# Nanobody swaps against a SnoaL-like domain-containing protein

Target, a SnoaL-like domain-containing protein: MDRKHVEEWLATYERLWRTPGTDALVTLFTEDASYQQGPYWTPVVGLPAIARMWEKQRKGPDEVFQLTTEIVAVEGDTAVSRQEVRYGDPVDQEYRDLWVMRFADDGRCRSFEEWPFWPGQQPADSPDGS

Starting nanobody, numbered sequentially along the chain: QVQLVESGGGLVQPGGSLRLSCAASGFDFSKHRMNWVRQPPGKGLEWVSDIDDKTGKKTYVDSVEGRFTIIRDNDKKMVYLQMTSLKTEDTAVYYCAKDRGGHPFAILAHEGQGTQVTVSS

Backbone model:
Amino acid sequence: MDRKHVEEWLATYERLWRTPGTDALVTLFTEDASYQQGPYWTPVVGLPAIARMWEKQRKGPDEVFQLTTEIVAVEGDTAVSRQEVRYGDPVDQEYRDLWVMRFADDGRCRSFEEWPFWPGQQPADSPDGS
Amino acid sequence: QVQLVESGGGLVQPGGSLRLSCAASGFDFSKHRMNWVRQPPGKGLEWVSDIDDKTGKKTYVDSVEGRFTIIRDNDKKMVYLQMTSLKTEDTAVYYCAKDRGGHPFAILAHEGQGTQVTVSS
């Protein structure tokens, strides 16, 4: 992967995030892709399941948000980007996110991981005493 | 300071029913989508259901559709999960969460300790 491909992929991701429907997700994700919504989450696996998640969990194309994206690194088939997302006008919700993306040979994402953080998150519990 | 307190869990036989409650404080409840999320033993978190703040639209993960109902009460700042026809695979700690992550979904980490639902014969 080169940086330019990752830039184009991220631009398409944002455009589809702002666009009704899920038919174009095939341009972003492979048929067998995994989408992990956080490090402690069970991945959503397969393009049909990702499309259902995408449609069921978004508010819709009229949602007001600002997105700032910075590519942190691109190496081999892997890219890391940092996002800042601010919802509302005036802003009423924000989070920061790291995306770890692994690409297939055809340039589509085969593994997408979100590592989200929010203002005021509680300290992690230590339930297993590692 | 956002606080979400889950209750109403317990031990129940397959086919049984439970109603989970979530008391919310520290934010403008009526302006936020509310979610139920669960963590089965030894597995990761999975989204169960949400209810939209503006439209009241309810959505569910496929495995619980037709069996679970999410309900919100903006006056009491409560969200509920009415569960029926419970299965052993519904065994989990259940959390409520305010705000979904943005589209497509950085889902917020849960704020409370959760409530245990155990479905066993």

All structures and binding changes here are computed predictions, not measurements.

## Round 1: H103L

Binder H103 lay against target W17, with its backbone hydrogen-bonded to target Y87. Leucine left predicted binding essentially unchanged and was not kept. It retained both partners and added target W54 and R58, but the pose shifted and binder R33 lost its bond to target Q57, perhaps offsetting any benefit.

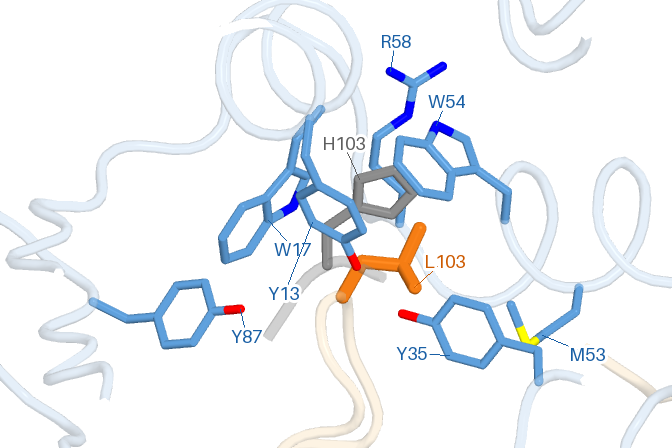
H103L, with the old side chain gray, the new one orange and target residues including W17, W54 and Y87 blue. Here and below, any dashes link polar atoms that lie close in one sampled model; a bond that most other predictions lack is treated as absent in the text.

## Round 2: L108A

Binder L108 rested on target W118. Trimming it to alanine brought neither a predicted gain nor a loss, so leucine stayed. Alanine still reached W118, suggesting that this contact needed little bulk.

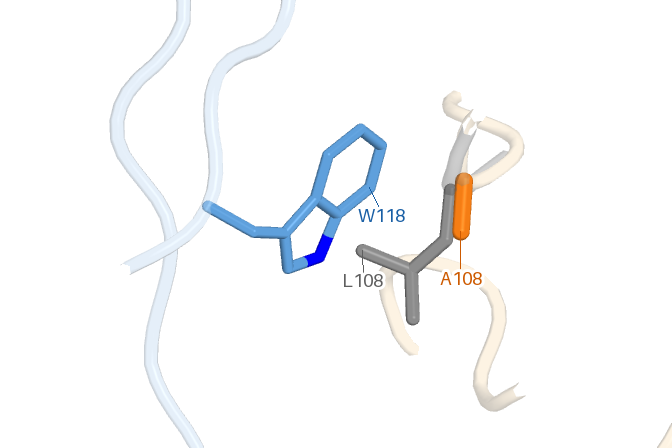
L108A beside target W118.

## Round 3: R100H

Binder R100 hydrogen-bonded to the backbone of target Q57, and its own backbone bonded to target Q93. The swap was neutral in the prediction and was set aside. Histidine instead lay against target K59, Y87 and Q93, apparently an even trade of hydrogen bonds for packing.

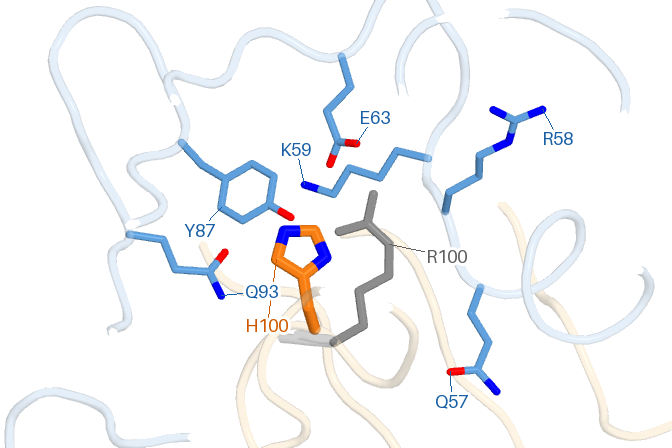
R100H among target Q57, K59, Y87 and Q93.

## Round 4: D52S

Binder D52 only grazed target K59. Predicted binding held steady with serine, and the running best stood. Serine found no lasting partner and binder D53 lost its salt bridge to K59, so that charge pair probably contributed little.

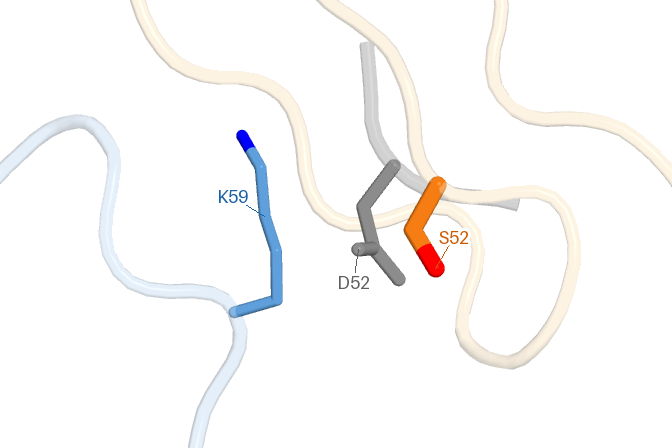
D52S near target K59.

## Round 5: F105Y

Binder F105 sat against target Q37, M53 and W54. Tyrosine made no appreciable predicted difference and was not adopted. Its ring met target Q37 and Q57, suggesting that either aromatic residue could find adequate packing.

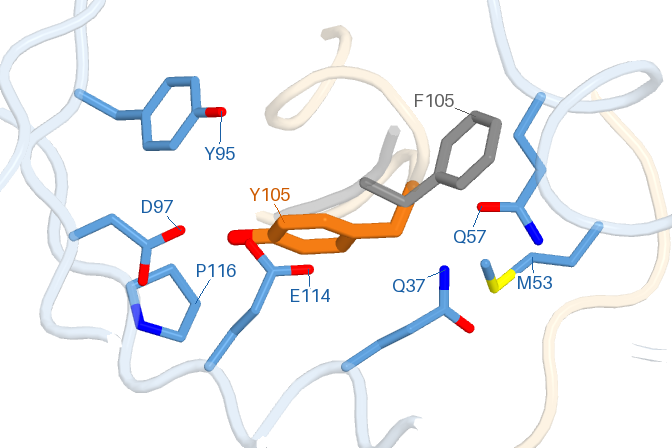
F105Y with target Q37, M53 and Q57.

## Round 6: P104Y

Binder P104 touched target W17 and W54. With tyrosine the prediction stayed level, and the starting design remained the running best. The new residue leaned on target Y95 and bonded to it through the backbone, possibly compensating for the lost tryptophan contacts.

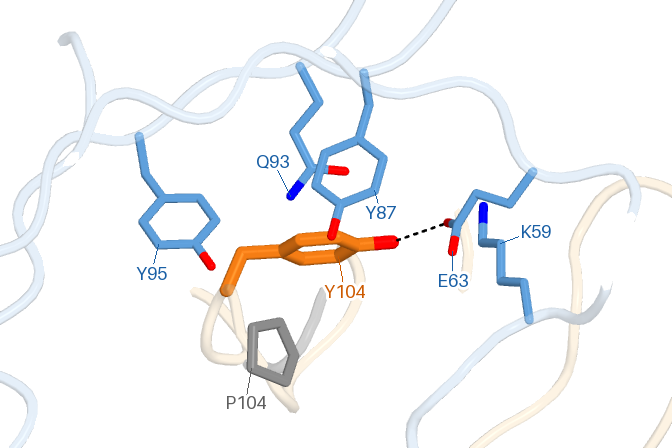
P104Y near target Y87, Q93 and Y95, with the old binder laid onto the new pose.

## Round 7: D50Y

Binder D50 made only glancing contact with target K56 and Q57. Tyrosine produced a predicted gain and entered the running best. It packed against target Q57 and hydrogen-bonded to the backbone of target R58, while binder P104 traded target W54 for Y95 and E114. The longer side chain probably spanned a gap that aspartate could not, offering both a flat surface and a hydroxyl.

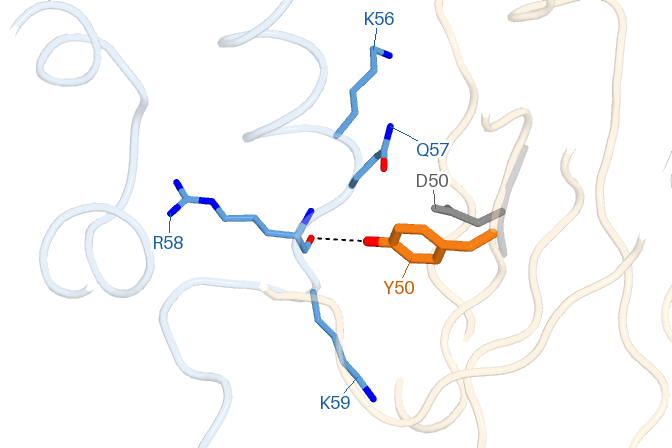
D50Y alongside target K56, Q57, R58 and K59.

## Round 8: I107M

In the new running best, binder I107 just brushed target W41 and Q57. Methionine was predicted to bind about equally well and was not carried forward. It settled against target Q37 and W41, but binder P104 lost its newly acquired contacts, so the changes may have cancelled.

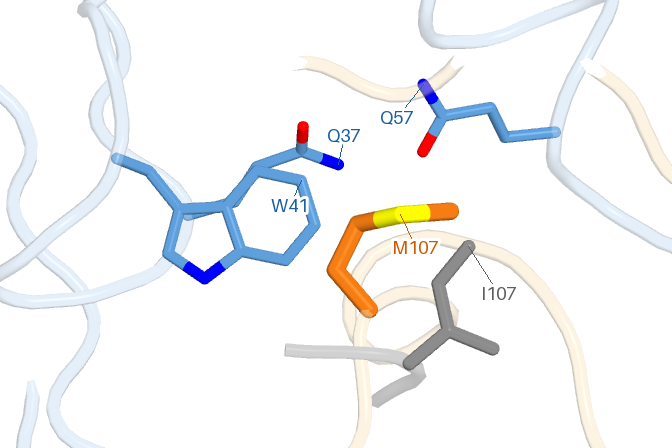
I107M with target Q37, W41 and Q57.

## Round 9: H103W

Binder H103 now lay against target W17, W54 and R58, with a backbone hydrogen bond to target Y95. A predicted gain followed the swap, and H103W joined D50Y in the running best. Tryptophan contacted target Y13, E14, W17, F65, L67, V85 and W99, and its backbone bonded to target Y87 and Y95. This mostly aromatic and aliphatic lining suggests a hydrophobic pocket that the broad indole filled better than the smaller, more polar histidine could.

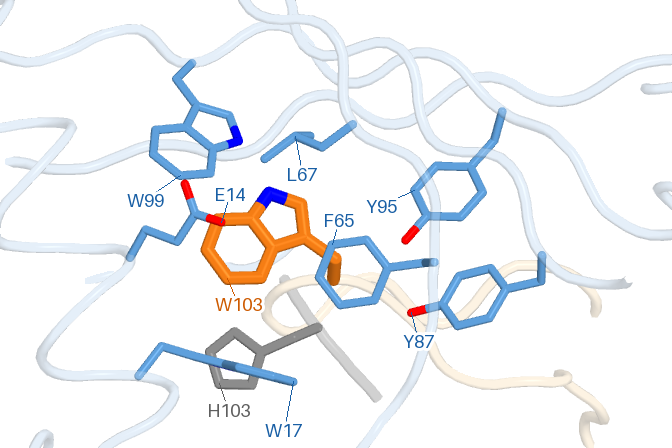
H103W among target W17, F65, L67 and W99.

## Round 10: I107W

Binder I107 rested against target W41. Enlarging it to tryptophan gave a predicted loss, so isoleucine stayed. The indole left W41 and merely skimmed target W118, and binder F105 lost its backbone bonds to target Q37 and E114. The ring was probably too bulky for the site and disturbed the neighboring binder loop.

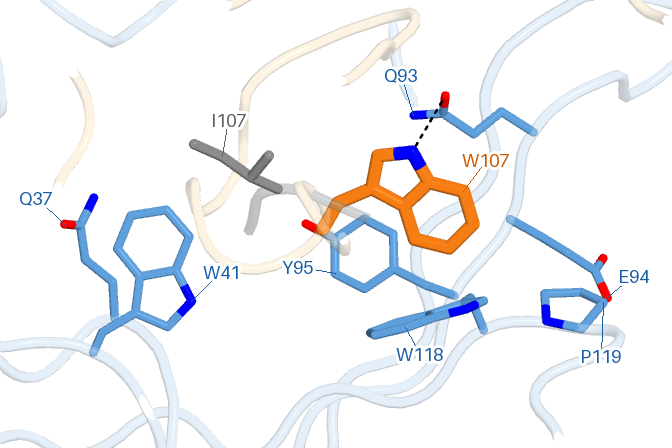
I107W near target Q37, W41 and W118.

## Round 11: F105Q

By now binder F105 nestled among target W17, Y35, M53, W54, Q57 and R58, with backbone bonds to target Q37 and E114. Glutamine caused a large predicted loss and was discarded. It made only faint contact with target Q37, Q57 and Y95, and binder Y50 came away from target R58. A flexible polar amide apparently could not replace an aromatic ring here, whereas tyrosine had earlier been tolerated.

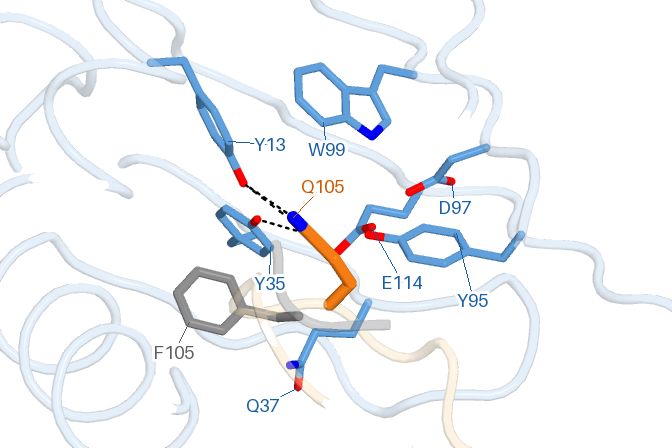
F105Q with target Y35, Q37, Y95 and E114.

## Round 12: Y50E

Binder Y50 lay along target Q57 and R58 and bonded to the R58 backbone. The predicted loss with glutamate was large, and tyrosine was retained. Glutamate scarcely reached Q57. Together with the original aspartate, this suggests that ring packing and a backbone bond suited this stretch better than a negative charge, despite its basic residues.

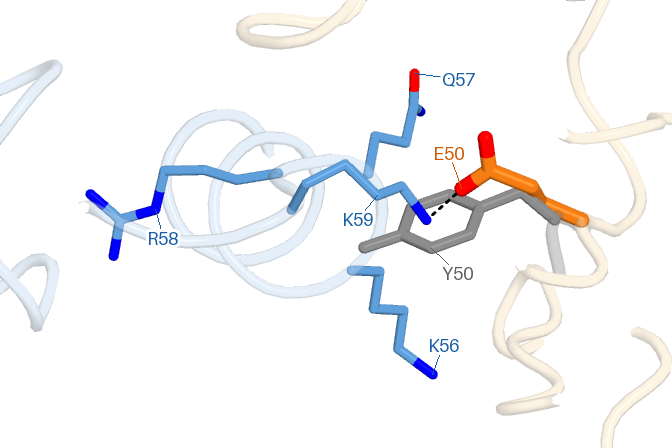
Y50E beside target K56, Q57, R58 and K59.

## Round 13: W103L

Binder W103 occupied the pocket lined by target Y13, W17, F65, L67, V85 and W99. Shrinking it to leucine led to a large predicted loss, and the swap was dropped. The backbone bonds survived, but packing remained only with target W17 and F65. Hydrophobicity alone seemed insufficient, consistent with leucine merely matching histidine in round 1.

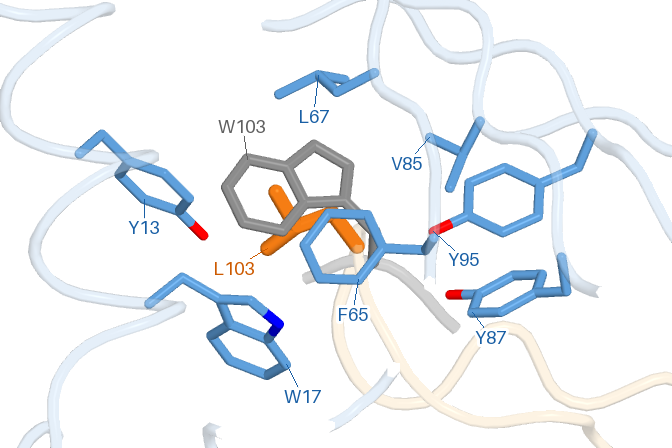
W103L among target W17, F65, L67 and V85.

## Round 14: A106R

Binder A106 was tucked against target Y95 and P116. Arginine brought a large predicted loss and was not kept. It still touched Y95 but lost P116, and neighboring binder F105 lost target Y35. A long, charged side chain probably could not be accommodated where a methyl group had fitted.

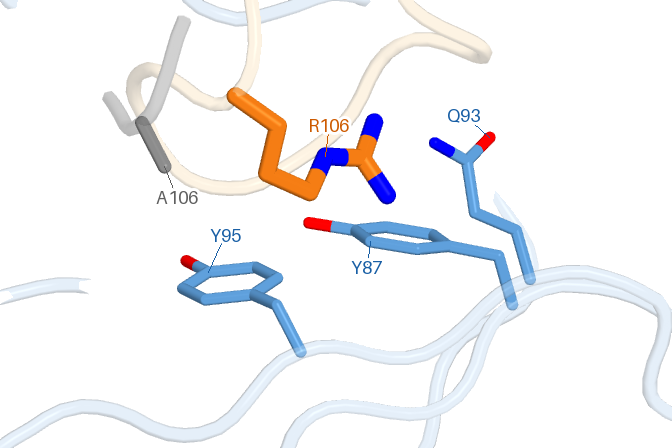
A106R near target Y87, Q93 and Y95, with the old binder laid onto the new pose.

## Round 15: W103F

Binder W103 contacted target E14 as well as the pocket's hydrophobic lining. Phenylalanine left the prediction about the same, so tryptophan stayed. The smaller ring preserved the backbone bonds and every packing partner except E14. Unlike leucine or histidine, either large hydrophobic aromatic appeared able to fill the pocket.

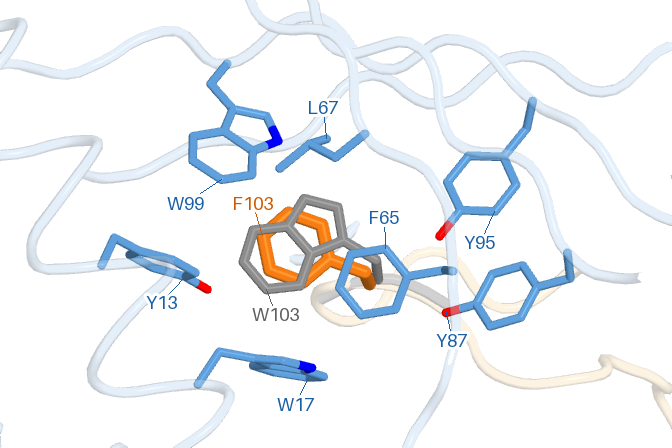
W103F among target Y13, W17, F65 and W99.

## Round 16: I107L

Binder I107 leaned on target W41. Swapping it for its isomer leucine resulted in a predicted loss, and the running best stood. Leucine lost W41 and only grazed target Q57, while binder F105 lost its backbone bond to target Q37. Branching position may have mattered, since unbranched, flexible methionine had reached W41 in an earlier design.

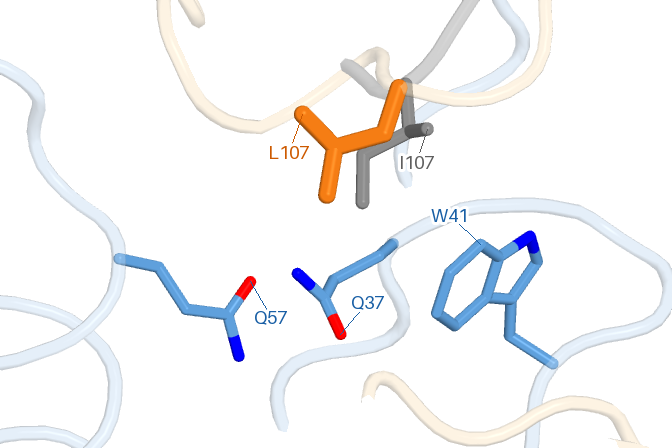
I107L with target Q37, W41 and Q57.

## Round 17: I107Y

Binder I107, still against target W41, was replaced by tyrosine. The result was a large predicted loss, and the swap was rejected. Tyrosine lay against target Q93, Y95 and W118 instead, while binder A106 lost Y95 and binder L108 lost W118. The ring seemed to abandon W41 and take over its neighbors' partners.

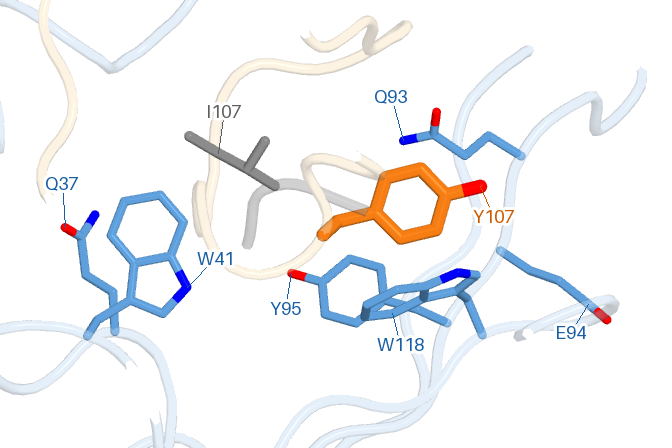
I107Y near target W41, Q93, Y95 and W118.

## Final design: D50Y+H103W

The overall best was D50Y+H103W, a large predicted gain over the start, with a confidently modelled interface.

Final sequence: QVQLVESGGGLVQPGGSLRLSCAASGFDFSKHRMNWVRQPPGKGLEWVSYIDDKTGKKTYVDSVEGRFTIIRDNDKKMVYLQMTSLKTEDTAVYYCAKDRGGWPFAILAHEGQGTQVTVSS

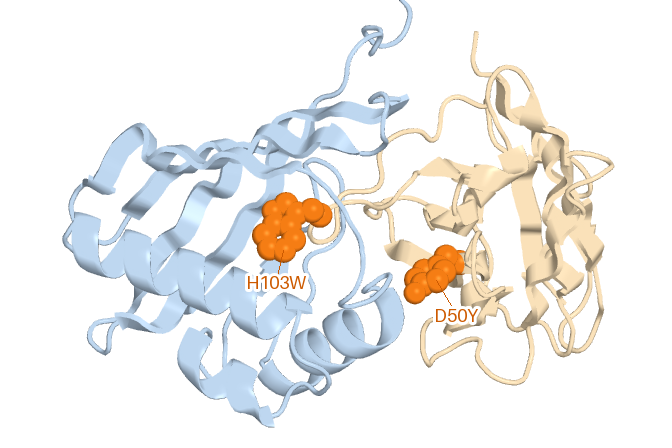
The whole final complex, with the target pale blue, the binder pale orange and the D50Y+H103W side chains as orange spheres.

## What this target wants from a binder

The predictions favored aromatic side chains at binder positions 50, 103 and 105. Tyrosine suited 50, reaching target Q57 and the R58 backbone. Tryptophan or phenylalanine suited 103, in the pocket around target W17, F65 and W99. Phenylalanine suited 105, beside target M53 and W54, where tyrosine was also tolerated in the starting design.

They also favored keeping a small alanine at binder 106 and isoleucine at 107 against target W41, with methionine neutral there before H103W. The swaps tried at binder 52, 100, 104 and 108 made little predicted difference. Binder L45 bonded to the backbone of target Y40 and T42, and binder D62 and E65 formed salt bridges with target K56, but these positions were never varied.

The predictions disfavored acidic residues at binder 50, leucine or histidine at 103, glutamine at 105, arginine at 106, and leucine or bulky aromatics at 107.